The target is a bacterial hemerythrin, a member of a family of helical, iron-containing proteins known for binding oxygen.

Target sequence: MRPRSTTSSPPSSTLWAGEGTEPGETEKSRMAIRWTEDLAVGVETIDGQHRDLFDAAASLIEEAGRGGGTGEAAKTVVFLEEYVLNHFALEELYMKRLYYPAFPSHKAEHTAFISYFYDLREAIDRDGATPELAVRLADWIGSWLVEHIGRQDRALGAFLKKSRGQRS

The site is mostly helical. Nonpolar and aromatic side chains, including Leu85, Phe88, Leu90, Leu93, Tyr94, Leu98 and Ile114, lie among charged ones such as Glu82, Glu92, Lys96 and Arg97.

The starting design is a 74-residue minibinder: MKSPEEEIEEMVEEVIEVAKEQGIEADSDLVRDVIEIFREKFRTEKGREFDRNYPEITISFLKGMLSVADLEAQ

Predicted complex (target, then binder):
């Protein structure tokens, strides 16, 4: 677990080393990819899917590093694609059904993720799920999830809990 | 020959079987609705048809749909 590190945020939102690095350059590939309780948004189905996504990203790195496991890493990339689309579909279902006011802003982040994911997916399709590409994809997914949870999913979670109290 | 509807029903049956192994009783109409949601998401985001069934993913989504219904009923 990365401590919140006392005072200032690290220059990136990835899991953090204590100190001693230039902003944004080196800490990404040194981190454990895992869900922690400080990422919880308070909606079990969303939190559960977040945990599954972090678990899959961590598995991708491990599978790509096993030498004989590039075929397994490629399968994990496909699984991640399917899962993240499913996860976004669930959040968008919540937002549509409950008339979430910030739906356009939240969906725009989902759309941007999908666009970049496909750029990385093309590289993986071309070059294979090498350890380098697997780490790039997994680190990016982990970092993106932390940032997106902070900006968007916490607000959605709060709205969902409030909507429960407003039904008449 | 196997129609798109027959393919969807095979996916539904697989999801129900896996859910039952996990102790979850899933209504086939609800599972079908979830799979159709996935197909629409794939179509709108990727420009291609949904061509794969991962029962664990569908089950995860199903749990979320049931949670939405609970939220609306509150």
């Amino acid at each position: 677990m990365r401590p919140r590190s006392t005072t200032s945020s690290p220059p990136s939102s990835t899991l953090w080393a204590g100190e001693g690095t230039e902003p944004g350059e080196t800490e990404k590939s040194r981190m454990a990819i895992r869900w922690t309780e400080d990422l919880a948004v308070g909606v079990e189905t969303i939190d559960g899917q977040h945990r599954d996504l972090f678990d899959a990203a961590a598995s991708l790195i491990e599978e790509a590093g096993r030498g004989g496991g590039t075929g397994e890493a490629a399968k994990t990339v496909v699984f991640l694609e399917e899962y993240v689309l499913n996860h976004f579909a669930l959040e968008e279902l919540y937002m549509k059904r409950l008339y979430y006011p910030a739906f356009p802003s939240h969906k725009a982040e989902h759309t941007a993720f999908i666009s970049y994911f496909y750029d990385l997916r093309e590289a993986i399709d071309r070059d294979g799920a090498t350890p380098e590409l697997a780490v790039r994809l997994a680190d990016w997914i982990g970092s993106w999830l932390v940032e997106h949870i902070g900006r968007q999913d916490r607000a959605l979670g709060a709205f969902l809990k409030k909507s429960r109290g407003q039904r008449s | 020959m196997k129609s798109p509807e027959e393919e969807i029903e095979e996916m539904v049956e697989e999801v129900i079987e896996v859910a039952k192994e996990q102790g979850i009783e899933a209504d086939s109409d609800l599972v079908r609705d979830v799979i159709e949601i996935f197909r629409e998401k794939f179509r709108t985001e990727k420009g291609r048809e949904f061509d794969r069934n991962y029962p664990e993913i569908t089950i995860s989504f199903l749990k979320g749909m049931l949670s939405v219904a609970d939220l609306e009923a509150q």

Every structure and effect on binding described here comes from computation rather than experiment. Each step mutates the template, the best design so far, and is compared with it.

The first step, I37L+F50L+F61M, is predicted to impair binding. In the template, the binder's Phe61 lies against target Asn86, Ala89, Leu90 and Leu93, Phe50 meets Glu82, and Ile37 grazes Ala89. The variant cannot be placed reliably. Losing two aromatic rings may matter, but the three effects cannot be separated.

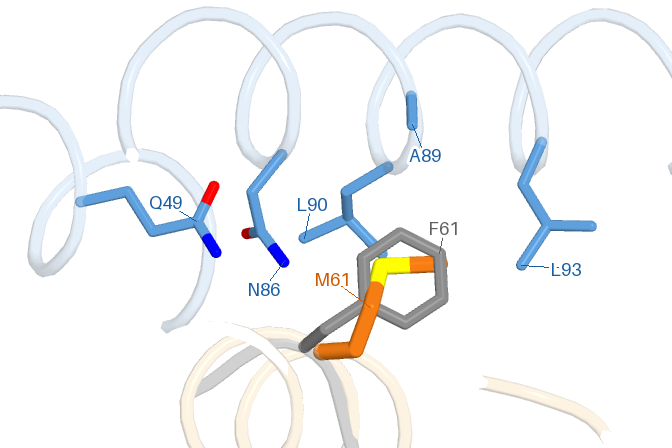
F61M, overlaid on the template's pose, with target Asn86, Ala89, Leu90 and Leu93; old side chains are gray, new ones orange and target residues blue. Throughout, dashed lines are the polar contacts of just the one model drawn; the text follows the consensus of the predictions, so the two can differ.

F61Y leaves predicted binding about the same. The tyrosine hydrogen-bonds to target Asn86 but gives up Ala89, Leu90 and Leu93 as the binder shifts. Polar gains may offset lost packing, and the template keeps Phe61.

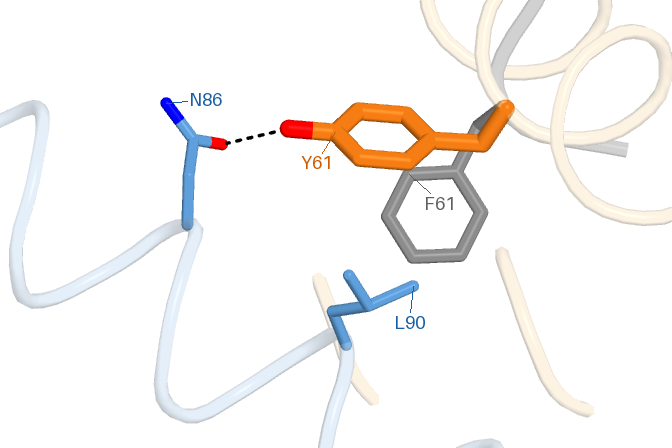
F61Y with target Asn86 and Leu90, the old binder overlaid on the new pose.

With F38H, the binder is predicted to bind more weakly. Its Phe38 rests on target Asn86, whereas the histidine variant has no dependable pose. That single contact says little about why, and the mutation is dropped.

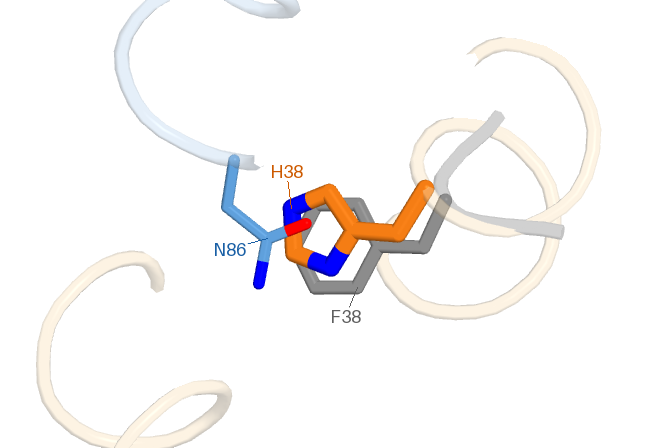
F38H beside target Asn86.

E56A is computed to be roughly neutral. The binder's Glu56 lies against target Phe79, while alanine makes no lasting contact and the pose moves. The glutamate appears dispensable, but removing it earns nothing, so it stays.

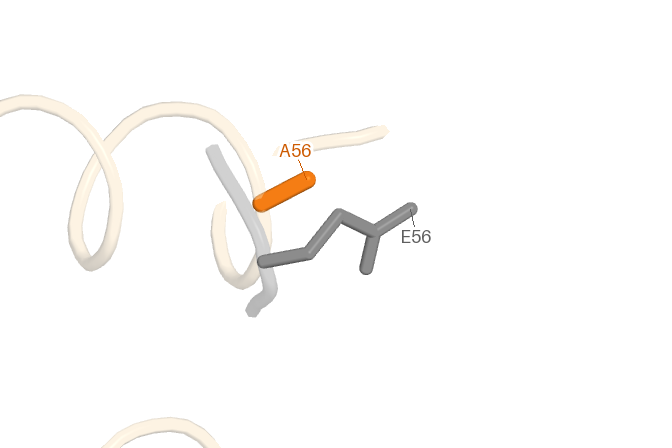
E56A, the old binder overlaid on the new pose, with no target residue close enough to draw.

Predicted binding also holds steady with F42Y. Either ring at this binder position contacts target Leu85, and tyrosine exchanges packing on Glu82 for a hydrogen bond to Glu81. The trade seems even, and Phe42 remains.

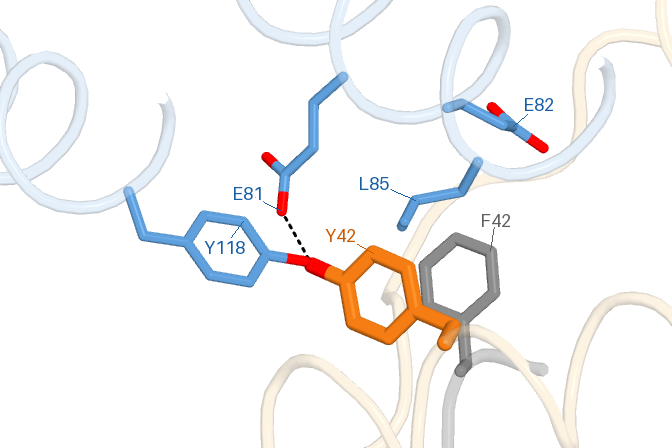
F42Y with target Glu81, Glu82, Leu85 and Tyr118.

I57F is computed to be unfavorable. The binder's Ile57 nestles among target Phe79, Glu82, Tyr83 and Asn86, and a rigid ring may be too bulky there. The variant's placement is uncertain, and isoleucine is retained.

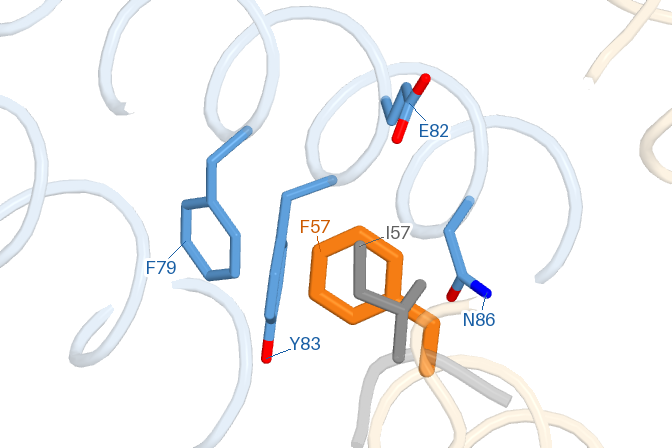
I57F among target Phe79, Glu82, Tyr83 and Asn86.

Q74Y is predicted to improve binding. At the binder's C-terminus, glutamine only brushes target Arg164, whereas tyrosine packs against Leu98, plausibly burying more nonpolar surface. The pose also shifts, bringing binder Leu30 onto target Leu93 and Arg97 and breaking the salt bridge from binder Glu45 to Lys107. This variant becomes the template.

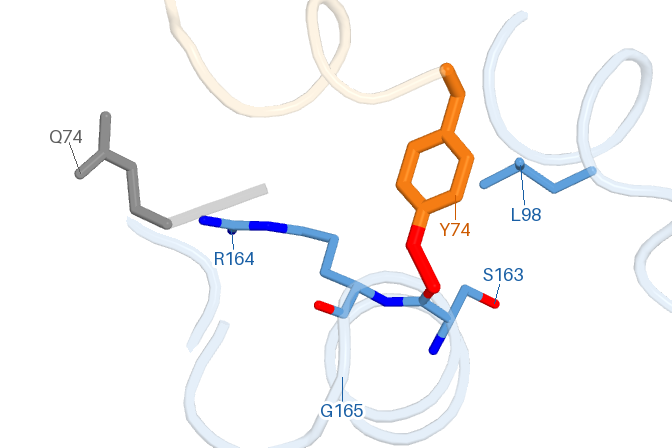
Q74Y with target Leu98 and Arg164, the old binder overlaid on the new pose.

I37Y+M65N is predicted to impair binding severely. The binder's Ile37 now sits against target Ala89, Glu92 and Leu93, while Met65 lightly touches Leu90 and Leu93. Crowding at the first position or polarity at the second could be responsible, but no trustworthy pose is available to tell. Neither is kept.

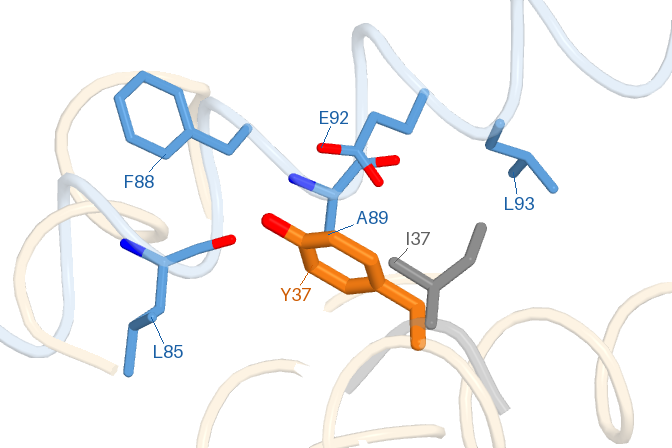
I37Y, overlaid on the template's pose, with target Ala89, Glu92 and Leu93.

The K41L variant is predicted to bind more tightly. The binder's Lys41 lies along target Leu85, Phe88 and Ile114 and forms a salt bridge with Glu92. Leucine forfeits that bridge and packs on Phe88, Ala89 and Ile114. This largely nonpolar patch apparently suits a hydrocarbon side chain better than a charged one, and Leu41 joins the template.

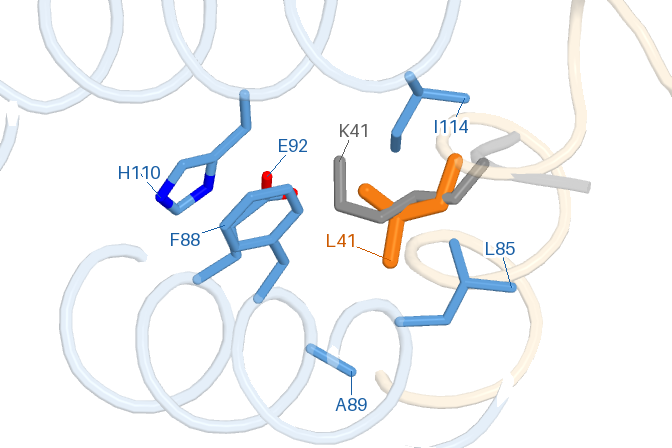
K41L with target Phe88, Ala89, Glu92 and Ile114.

F38N+M65Y+V68L is computed to be favorable. Binder Tyr65 keeps methionine's contacts with target Leu90 and Leu93 and adds Tyr94, and Leu68 reaches Thr45 where valine had no steady partner. Asn38 only skims Ala89, losing phenylalanine's packing there and on Asn86. All three are carried forward, though the gain need not mean that each helps.

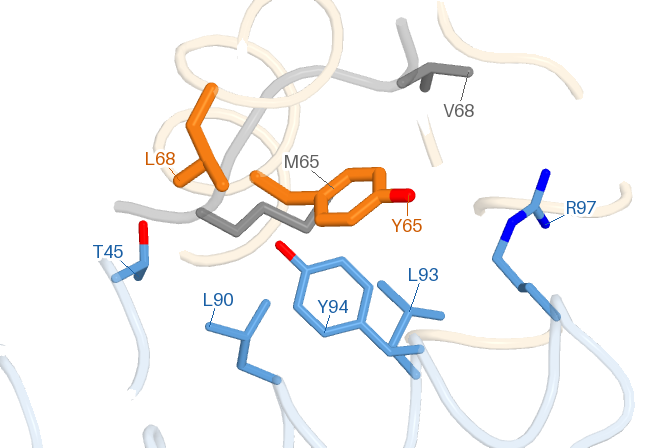
M65Y and V68L with target Thr45, Leu90, Leu93 and Tyr94.

N38F+E45F is predicted to improve binding. The restored binder Phe38 covers target Leu85, Asn86 and Ala89. In the neighboring loop, Phe45 replaces a glutamate that had no stable contact left and settles on Ile114 and Tyr118. Both rings add packing, so the credit cannot be divided, and both enter the template.

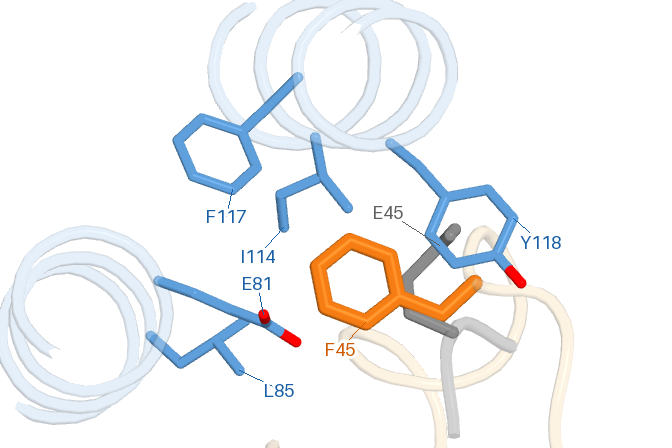
E45F with target Leu85, Ile114 and Tyr118.

E36L makes little difference to predicted binding. The binder's Glu36 forms a salt bridge with target Lys96, while leucine finds no regular partner. The bridge may be worth little, or new contacts from binder Thr44 may compensate. Glu36 stays.

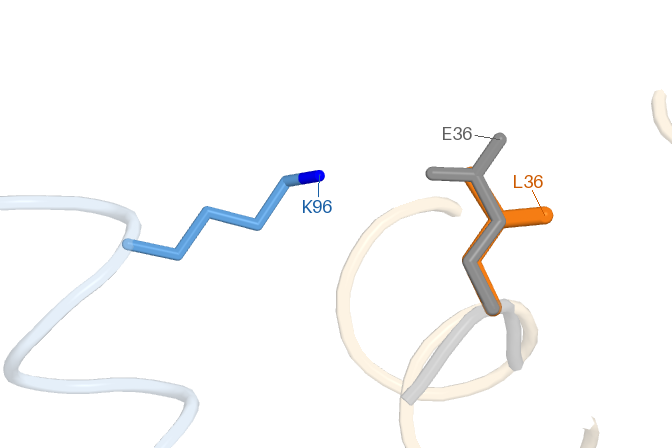
E36L beside target Lys96.

Y65M+L68Y+Y74Q is computed to be strongly unfavorable. Binder position 65 loses target Leu90 and Tyr94, keeping Leu93, and position 68 loses Leu90, keeping Thr45. Position 74 abandons Tyr94, Leu98 and Arg164 and merely grazes Arg167. Undoing the earlier Q74Y gain probably contributes, although this step does not isolate it. The template is unchanged.

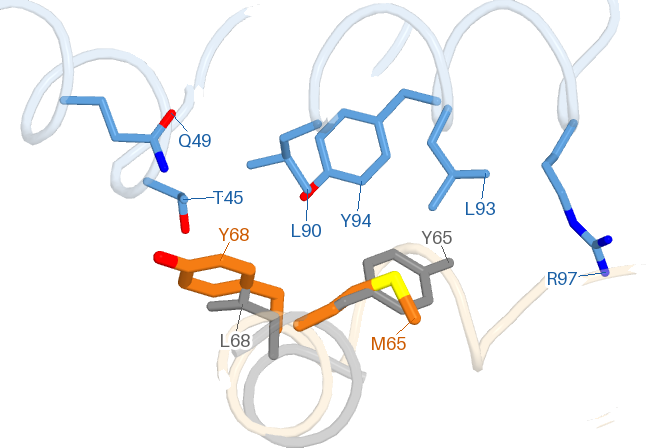
L68Y and Y65M with target Thr45, Leu90, Leu93 and Tyr94.

For F42Y+Y65V+A73I, predicted binding is essentially level. Binder Tyr42 stays on target Leu85, and the small Val65 retains only Leu93. Ile73, however, reaches Leu93 and Tyr94, where alanine made no steady contact. It may make up for the missing ring, suggesting that this patch can be covered from different positions. None is adopted.

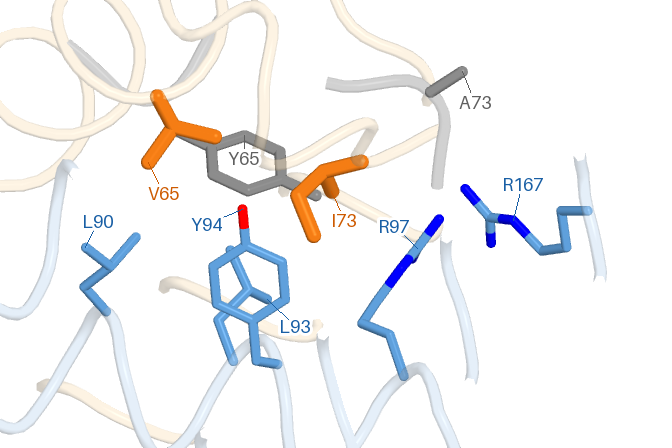
Y65V and A73I with target Leu90, Leu93 and Tyr94.

With L30I, the binder is predicted to bind more tightly. Its Leu30 packs on target Leu93 and Arg97, yet isoleucine hardly touches Arg97, so local contacts do not explain the gain. The cause may be indirect: binder Phe61 gains Asn86, and Tyr65 moves from Leu90 and Leu93 to Tyr83 and Asn86. The mutation is kept.

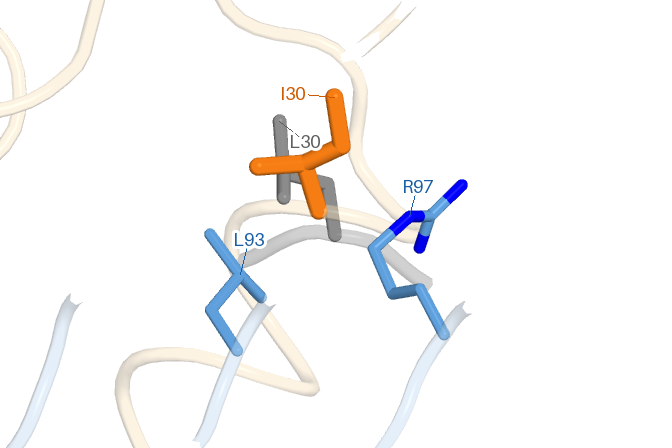
L30I with target Leu93 and Arg97.

The best design overall therefore carries L30I+K41L+E45F+M65Y+V68L+Q74Y. It is predicted to bind far more tightly than the starting design, with a confidently modelled interface.

Final sequence: MKSPEEEIEEMVEEVIEVAKEQGIEADSDIVRDVIEIFRELFRTFKGREFDRNYPEITISFLKGYLSLADLEAY

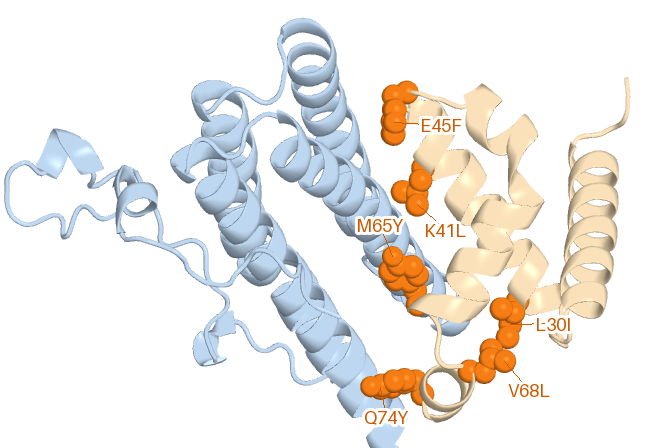
The final complex, with the target pale blue, the binder pale orange and side chains that differ from the start as orange spheres.

For this target, the predictions favor broad nonpolar coverage. Binder Ile37, Phe38 and Phe61 cover the central stretch from target Leu85 to Leu93. On one flank, position 41 prefers leucine to lysine against Phe88 and Ile114. On the other, position 74 prefers tyrosine to glutamine, ending up against Tyr94, Leu98, Leu160 and Arg164. Isoleucine is favored over leucine at position 30, while Phe45 and Tyr65 have support only from combined mutations.

Polar contacts seem less decisive, since the tyrosine hydrogen bonds at binder positions 42 and 61 bring no computed gain and the salt bridge at 36 is expendable. The predictions argue against histidine at 38 and phenylalanine at 57 and, less specifically, against combining a bulky residue at 37 with a small polar one at 65, or removing both tyrosines at 65 and 74.